The target, a cupin domain-containing protein from Comamonadaceae, poses a problem of mixed chemistry. Across the strands and loops of one site, aromatic rings and other nonpolar groups lie among charges of both signs, and a binder must accommodate them all.

Target sequence: METLPTFDEFRTQALARGADEVLERVWAPGTVLELHTHPFDADALVVQGEMWLGEDGRERRLLAGDTFQLPAGKPHTERYGAEGATYWVARRNV

Starting design, an 83-residue minibinder: PDYREEIRELYKEFQEVFKNSDSPDAEEKWRRLRSKIENALNELPEDYEGDESFEQILEQLLDDIEYPLRRRRRREARRRRNR

Here is the predicted structure of the unmutated complex.
Amino acid sequence: METLPTFDEFRTQALARGADEVLERVWAPGTVLELHTHPFDADALVVQGEMWLGEDGRERRLLAGDTFQLPAGKPHTERYGAEGATYWVARRNV
Amino acid sequence: PDYREEIRELYKEFQEVFKNSDSPDAEEKWRRLRSKIENALNELPEDYEGDESFEQILEQLLDDIEYPLRRRRRREARRRRNR
Repeated sequence: METLPTFDEFRTQALARGADEVLERVWAPGTVLELHTHPFDADALVVQGEMWLGEDGRERRLLAGDTFQLPAGKPHTERYGAEGATYWVARRNV
Repeated sequence: PDYREEIRELYKEFQEVFKNSDSPDAEEKWRRLRSKIENALNELPEDYEGDESFEQILEQLLDDIEYPLRRRRRREARRRRNR
């Protein structure tokens, strides 16, 4: 298994690609976010735990090392596994 | 109170304000929505035994709203400098 970047490495790379902000999100076990949107482009790396991202009527399972991208205004759902999950997210203006 | 339903309504309103974010009253609508979310956080009981994620969901939504408000202030400042 390849090692994950550190947060500082992820942040440096994301800012170099034009991100405005980079932050860490830690979600509690079993959390469910029903259909919603964000006002920014999001580019994320899961670093711990397990989550399911729902888009366009389908869910996909994400574990440490997996990435996801959500354009601004894209409707999506999130649900978090029995241990929760942590991801790092870079936000970009549209 | 049904906190799940309240959050769904806030998400819907969020979507509507975002869709109309170029309107002349968009900033007022963002600020009004922020106030609604702040009120929802204040209404959660301190010792709430239900789904503990509601506080975090509402806090994330507040943070998301601050993004467009920051972007509007930056655009306004840039326009003044370019006069």

The binder meets the site with its first and third helices. Swapped residues always belong to the binder, and the partners they touch belong to the target. All structures and binding effects here are computed, not measured.

## Variant 1: positions 18 and 71

The starting design, our first running best, receives leucine in place of Phe18, which rests on the target's Pro39, Ala72 and Gly73, and glutamine in place of Arg71, which touches Asn93. The modelled interaction gets much weaker. Gln71 still meets Asn93, but Leu18 reaches only Pro39, suggesting that it covers these loops less well than a ring.

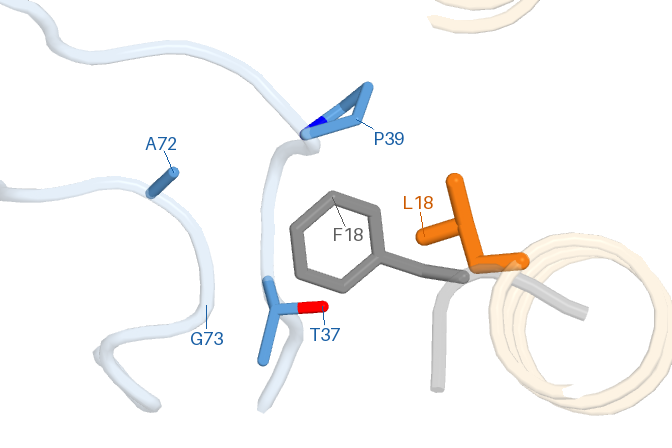
Leucine (orange) in place of Phe18 (gray), with the target's Pro39, Ala72 and Gly73 in blue. Here and below, any dashes link polar atoms that lie close in one sampled model; a bond that most other predictions lack is treated as absent in the text.

## Variant 2: positions 63, 64 and 67

Arginine goes in place of Asp63, glutamate in place of Asp64 and phenylalanine in place of Tyr67. All three originals contact the target's Arg91; Asp63 also pairs with Arg25, and Tyr67 hydrogen-bonds to Asp20. Predicted affinity decreases sharply, and no reliable pose emerges. Plausibly, Arg63 repels the target's arginines and Phe67 misses its hydroxyl.

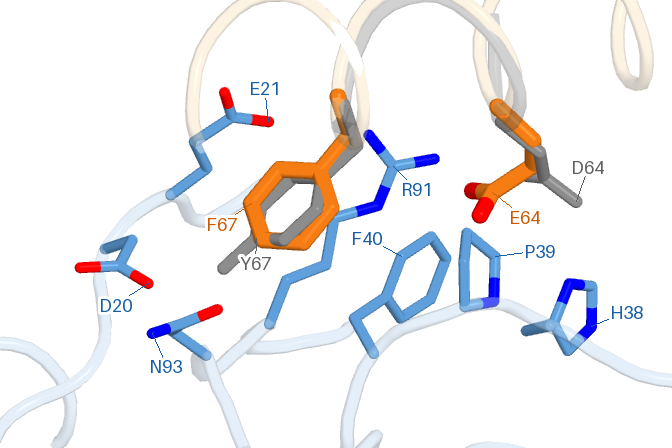
Glutamate in place of Asp64 and phenylalanine in place of Tyr67, overlaid on the earlier pose near the target's Asp20, Phe40 and Arg91.

## Variant 3: positions 18 and 56

Leucine in place of Phe18, the ring on Pro39, now accompanies leucine in place of Gln56, which touches Trp27 and hydrogen-bonds to Val26's backbone. This variant is predicted to bind far worse. Its placement is uncertain, but a leucine side chain cannot supply that hydrogen bond.

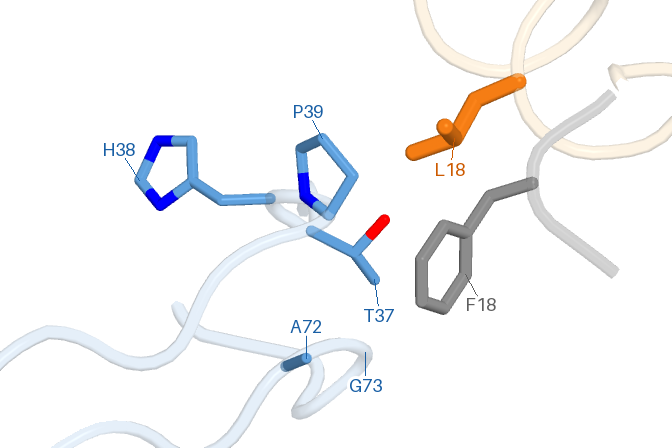
Leucine in place of Phe18, near the target's Pro39, Ala72 and Gly73.

## Variant 4: positions 15 and 70

This variant has threonine in place of Gln15, which lies against Thr37, and methionine in place of Arg70, which forms a salt bridge with Glu21 despite the nearby Arg91. The pair is expected to hurt binding. Thr15 hydrogen-bonds to Thr37, while Met70 finds no lasting partner, so the lost salt bridge is a likely cost.

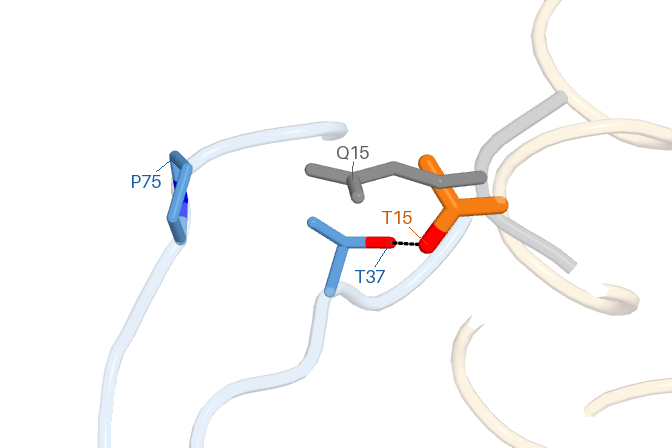
Threonine in place of Gln15, beside the target's Thr37 and Pro75.

## Variant 5: positions 8 and 64

Here histidine stands in place of Arg8, the partner of Glu34, and proline in place of Asp64, which touches Phe40 and pairs with Arg91. The swaps are predicted to diminish binding greatly, leaving no dependable pose. Proline lacks both the charge and a backbone amide hydrogen, so it may disrupt the third helix as well as the salt bridge.

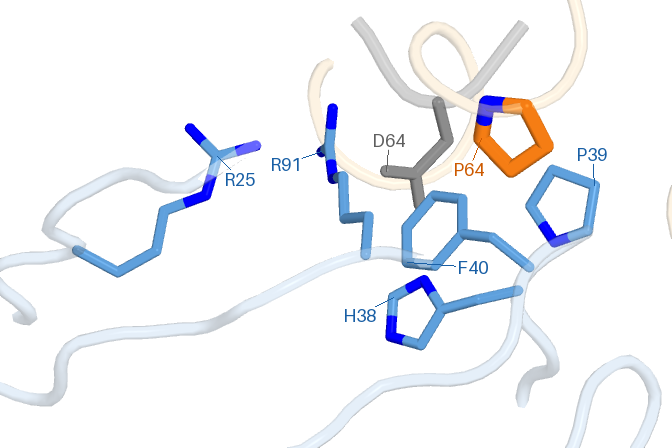
Proline in place of Asp64, superposed on the earlier pose near the target's Phe40 and Arg91.

## Variant 6: positions 4, 8 and 11

The first helix takes methionine in place of Arg4, asparagine in place of Arg8 and tryptophan in place of Tyr11. The originals contact Val32's backbone, Glu34, and both Glu34 and His36, respectively. The modelled interaction gets far weaker. Tryptophan may be too bulky here, but without a trustworthy pose the cause remains open.

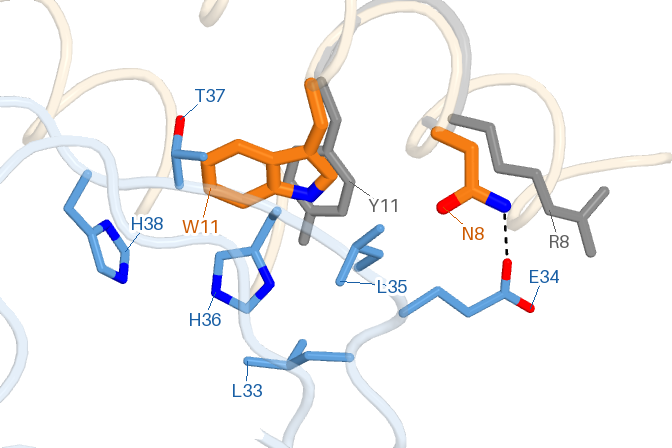
Tryptophan in place of Tyr11 and asparagine in place of Arg8, near the target's Glu34 and His36.

## Variant 7: positions 4, 8 and 67

Asparagine in place of Arg4 and histidine in place of Arg8 alter the partners of Val32 and Glu34. They come with asparagine in place of Tyr67, which spans Asp20, Glu21, Phe40, Arg91 and Asn93. Predicted affinity decreases steeply. Asn4 only grazes Glu34, and His8 hydrogen-bonds to it. Asn67 retains just Phe40 and Asn93, probably being too small to stand in for the ring.

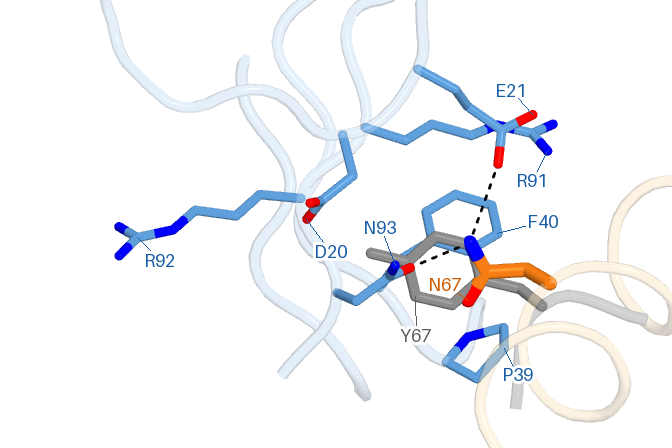
Asparagine in place of Tyr67, among the target's Asp20, Glu21, Phe40, Arg91 and Asn93.

## Variant 8: positions 11, 56 and 60

The swaps are leucine in place of Tyr11, which covers Glu34 and His36, asparagine in place of Gln56 and valine in place of Gln60. Both glutamines touch Trp27. The variant is predicted to bind worse. Val60 adds contact with Arg25, but Leu11 loses Glu34 and Asn56 loses the bond to Val26's backbone, perhaps for lack of reach.

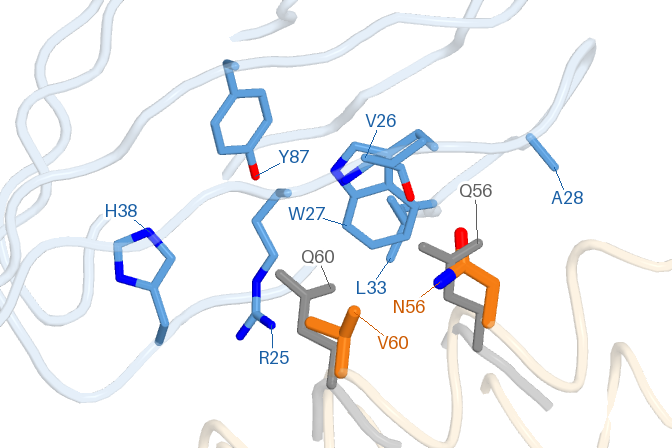
Asparagine in place of Gln56 and valine in place of Gln60, near the target's Arg25, Val26 and Trp27.

## Variant 9: positions 50, 60 and 68

Serine in place of Gly50, a loop residue without a steady partner, joins glutamate in place of Gln60, on Trp27, and alanine in place of Pro68, on Pro39. Predicted affinity increases greatly, and all three swaps enter the running best.

Glu60 keeps Trp27, touches His38 and forms a salt bridge with Arg25, although it approaches the target's Glu78. Neither Ser50 nor Ala68 makes steady contact. The new charge pair may contribute, as may removing a proline from a helix.

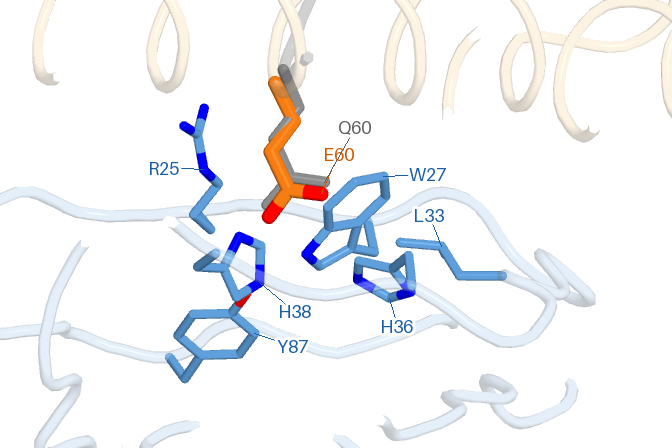
Glutamate in place of Gln60, near the target's Arg25, Trp27 and His38.

## Variant 10: positions 18 and 60

Next come valine in place of Phe18, now resting on Pro39 alone, and glutamine in place of Glu60, Arg25's partner. The modelled interaction gets weaker. Val18 has no steady contact, while Gln60 keeps the packing without the salt bridge. Either loss could be responsible.

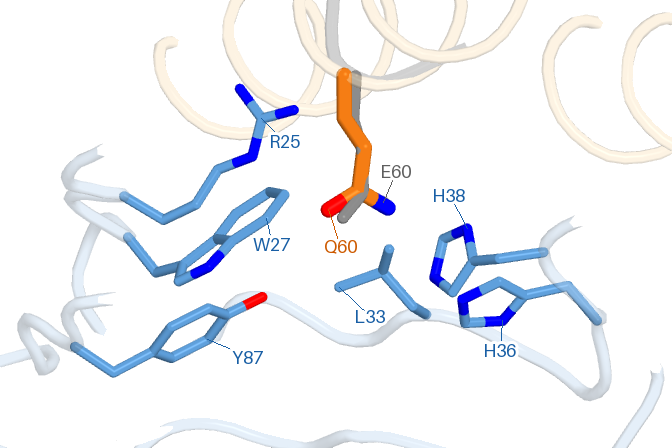
Glutamine in place of Glu60, near the target's Arg25, Trp27 and His38.

## Variant 11: positions 11 and 63

This variant carries phenylalanine in place of Tyr11, currently against Leu35 and His36, and asparagine in place of Asp63, which pairs with Arg25. Predicted binding is about unchanged, and neither swap is kept. Phe11 covers Glu34 and His36, and Asn63 hydrogen-bonds to Arg25 and Arg91. The tyrosine hydroxyl and the aspartate charge both appear dispensable.

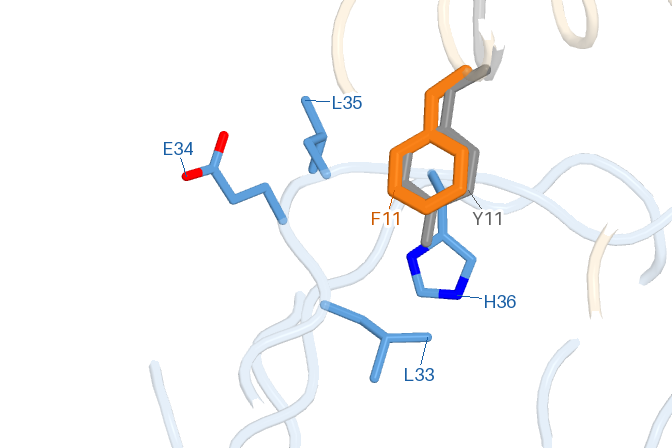
Phenylalanine in place of Tyr11, beside the target's Glu34, Leu35 and His36.

## Variant 12: positions 4, 8 and 74

The binder receives histidine in place of Arg4, tyrosine in place of Arg8 and leucine in place of Arg74. Arg8 pairs with Glu34, whereas Arg4 and Arg74 merely brush Glu34 and Asp20, respectively. Predicted affinity holds roughly level, so the running best stands. His4 still brushes Glu34, but Tyr8 and Leu74 lack steady partners, implying that Arg8's salt bridge adds little.

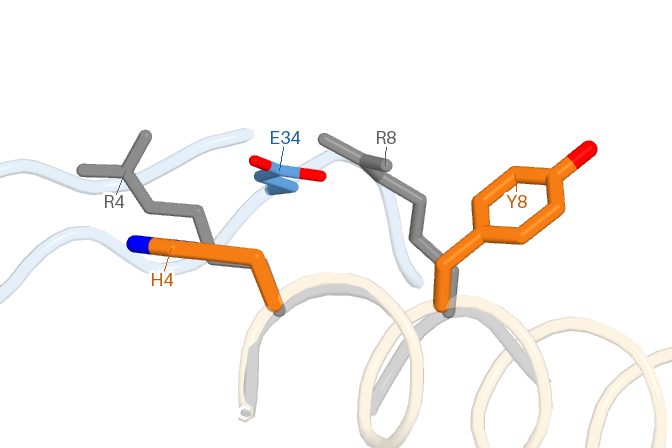
Histidine in place of Arg4 and tyrosine in place of Arg8, near the target's Glu34.

## Variant 13: positions 11, 53 and 56

Leucine in place of Tyr11, on Leu35 and His36, accompanies glutamine in place of Ser53 and aspartate in place of Gln56. Ser53 hydrogen-bonds to Thr31, and Gln56 to the backbone of Val26 and Ala28. The combination is expected to hurt binding. Leu11 touches Glu34 and His36, Gln53 shifts its hydrogen bond to Pro29's backbone, and Asp56 keeps Ala28 but loses Val26. Shortening position 56 may again be costly.

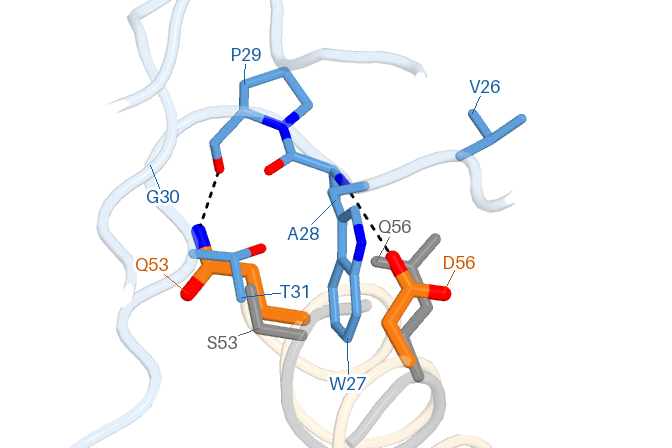
Aspartate in place of Gln56 and glutamine in place of Ser53, along the target's Val26 to Thr31.

## Variant 14: positions 18, 56 and 63

Here the swaps are valine in place of Phe18, phenylalanine in place of Gln56 and glutamate in place of Asp63. The originals engage Pro39, the Val26–Ala28 stretch and Arg25, respectively. The variant is predicted to bind much worse and has no convincing pose. Losing both the ring at 18 and the amide at 56, as in variant 3, is a plausible cause.

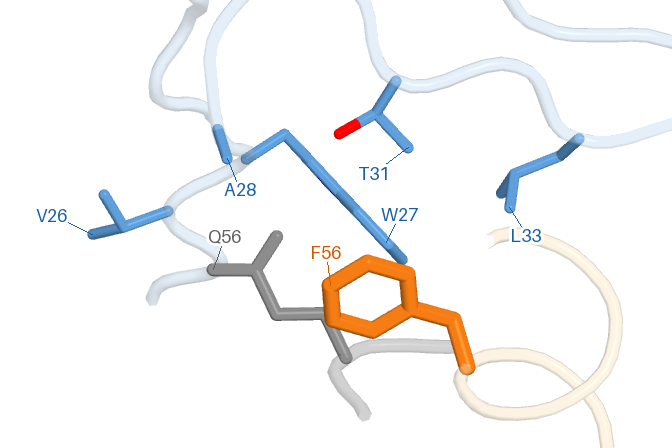
Phenylalanine in place of Gln56, near the target's Val26, Trp27 and Ala28.

## Variant 15: positions 15 and 71

Alanine goes in place of Gln15, which hydrogen-bonds to Thr37, and glutamine in place of Arg71, which hydrogen-bonds to Asn93 and Val94's backbone. The pair is predicted to boost binding and joins the running best.

Ala15 scarcely reaches Thr37, and Gln71 simply rests on Asn93. However, the binder's Tyr11, Phe14 and Phe18 regain Glu34, His38 and Ala72, respectively, so the first helix may sit better. Gln71's presence here also points to Leu18 as the likelier liability in variant 1.

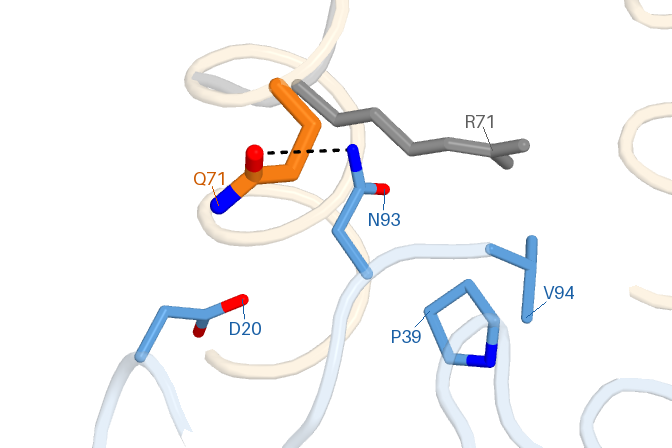
Glutamine in place of Arg71, near the target's Asn93 and Val94.

## Variant 16: positions 4, 14 and 70

This variant has leucine in place of Arg4, which skims Glu34, histidine in place of Phe14, which covers His38 and Pro39, and isoleucine in place of Arg70, Glu21's partner. Predicted affinity decreases. Leu4 still skims Glu34, but the more polar His14 makes only glancing contacts and Ile70 holds no partner. Poorer packing and the missing salt bridge could both contribute.

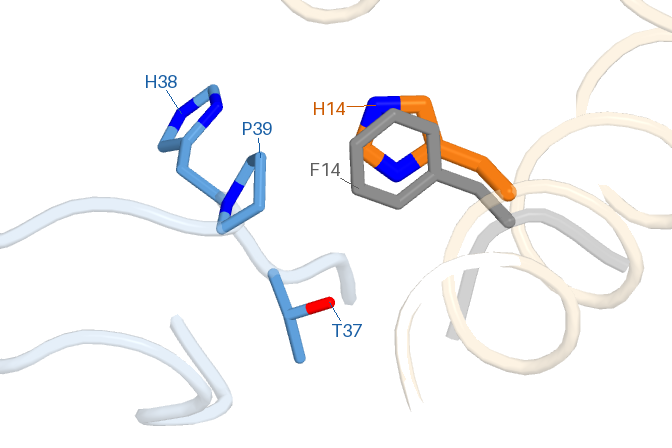
Histidine in place of Phe14, beside the target's Thr37, His38 and Pro39.

## Variant 17: positions 8, 11 and 71

Serine in place of Arg8 and valine in place of Tyr11 alter two partners of Glu34, while arginine in place of Gln71 alters one of Asn93. The modelled interaction gets weaker. Ser8 hardly reaches Glu34, and Val11 keeps only His36, though Arg71 gains a salt bridge with Asp20. Since variant 12 tolerates losing Arg8, the missing ring or the restored arginine is more suspect.

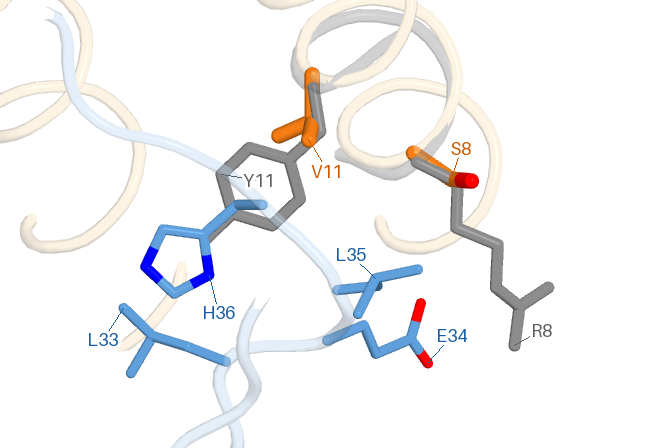
Valine in place of Tyr11 and serine in place of Arg8, near the target's Glu34 and His36.

## What the target wants

The best design overall is variant 15, which carries Ala15, Ser50, Glu60, Ala68 and Gln71. It is predicted to bind far better than the start, with a confidently modelled interface.

Final sequence: PDYREEIRELYKEFAEVFKNSDSPDAEEKWRRLRSKIENALNELPEDYESDESFEQILEELLDDIEYALRQRRRREARRRRNR

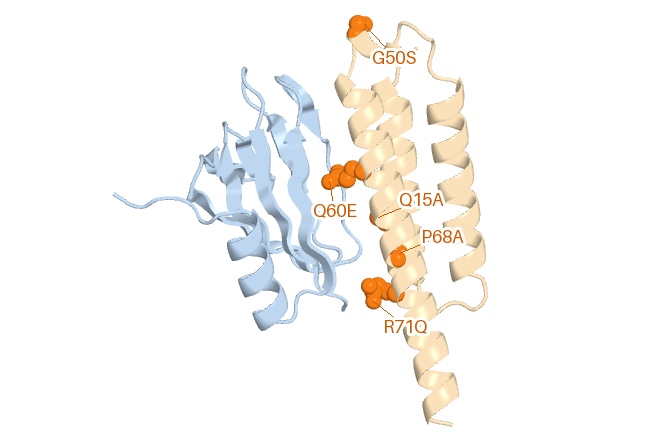
The final complex, with the target pale blue, the binder pale orange and side chains that differ from the start as orange spheres.

Because the swaps come in groups, single-position lessons are inferences. On the binder's first helix, the predictions favor tyrosine or phenylalanine at 11, against the target's His36, and phenylalanine at 14 and 18, around Pro39. Alanine suffices at 15, and positions 4 and 8 tolerate some change.

On the third helix, they favor glutamine at 56 for the target's backbone at Val26 and Ala28, and glutamate at 60, aspartate or asparagine at 63 and aspartate at 64 for its Arg25 and Arg91. Tyr67 spans the patch around the target's Phe40, Arg70 pairs with its Glu21, and glutamine suits position 71. The predictions argue against trading the rings for smaller side chains, shortening Gln56 or making it nonpolar, placing a positive charge at 63, and putting proline in this helix.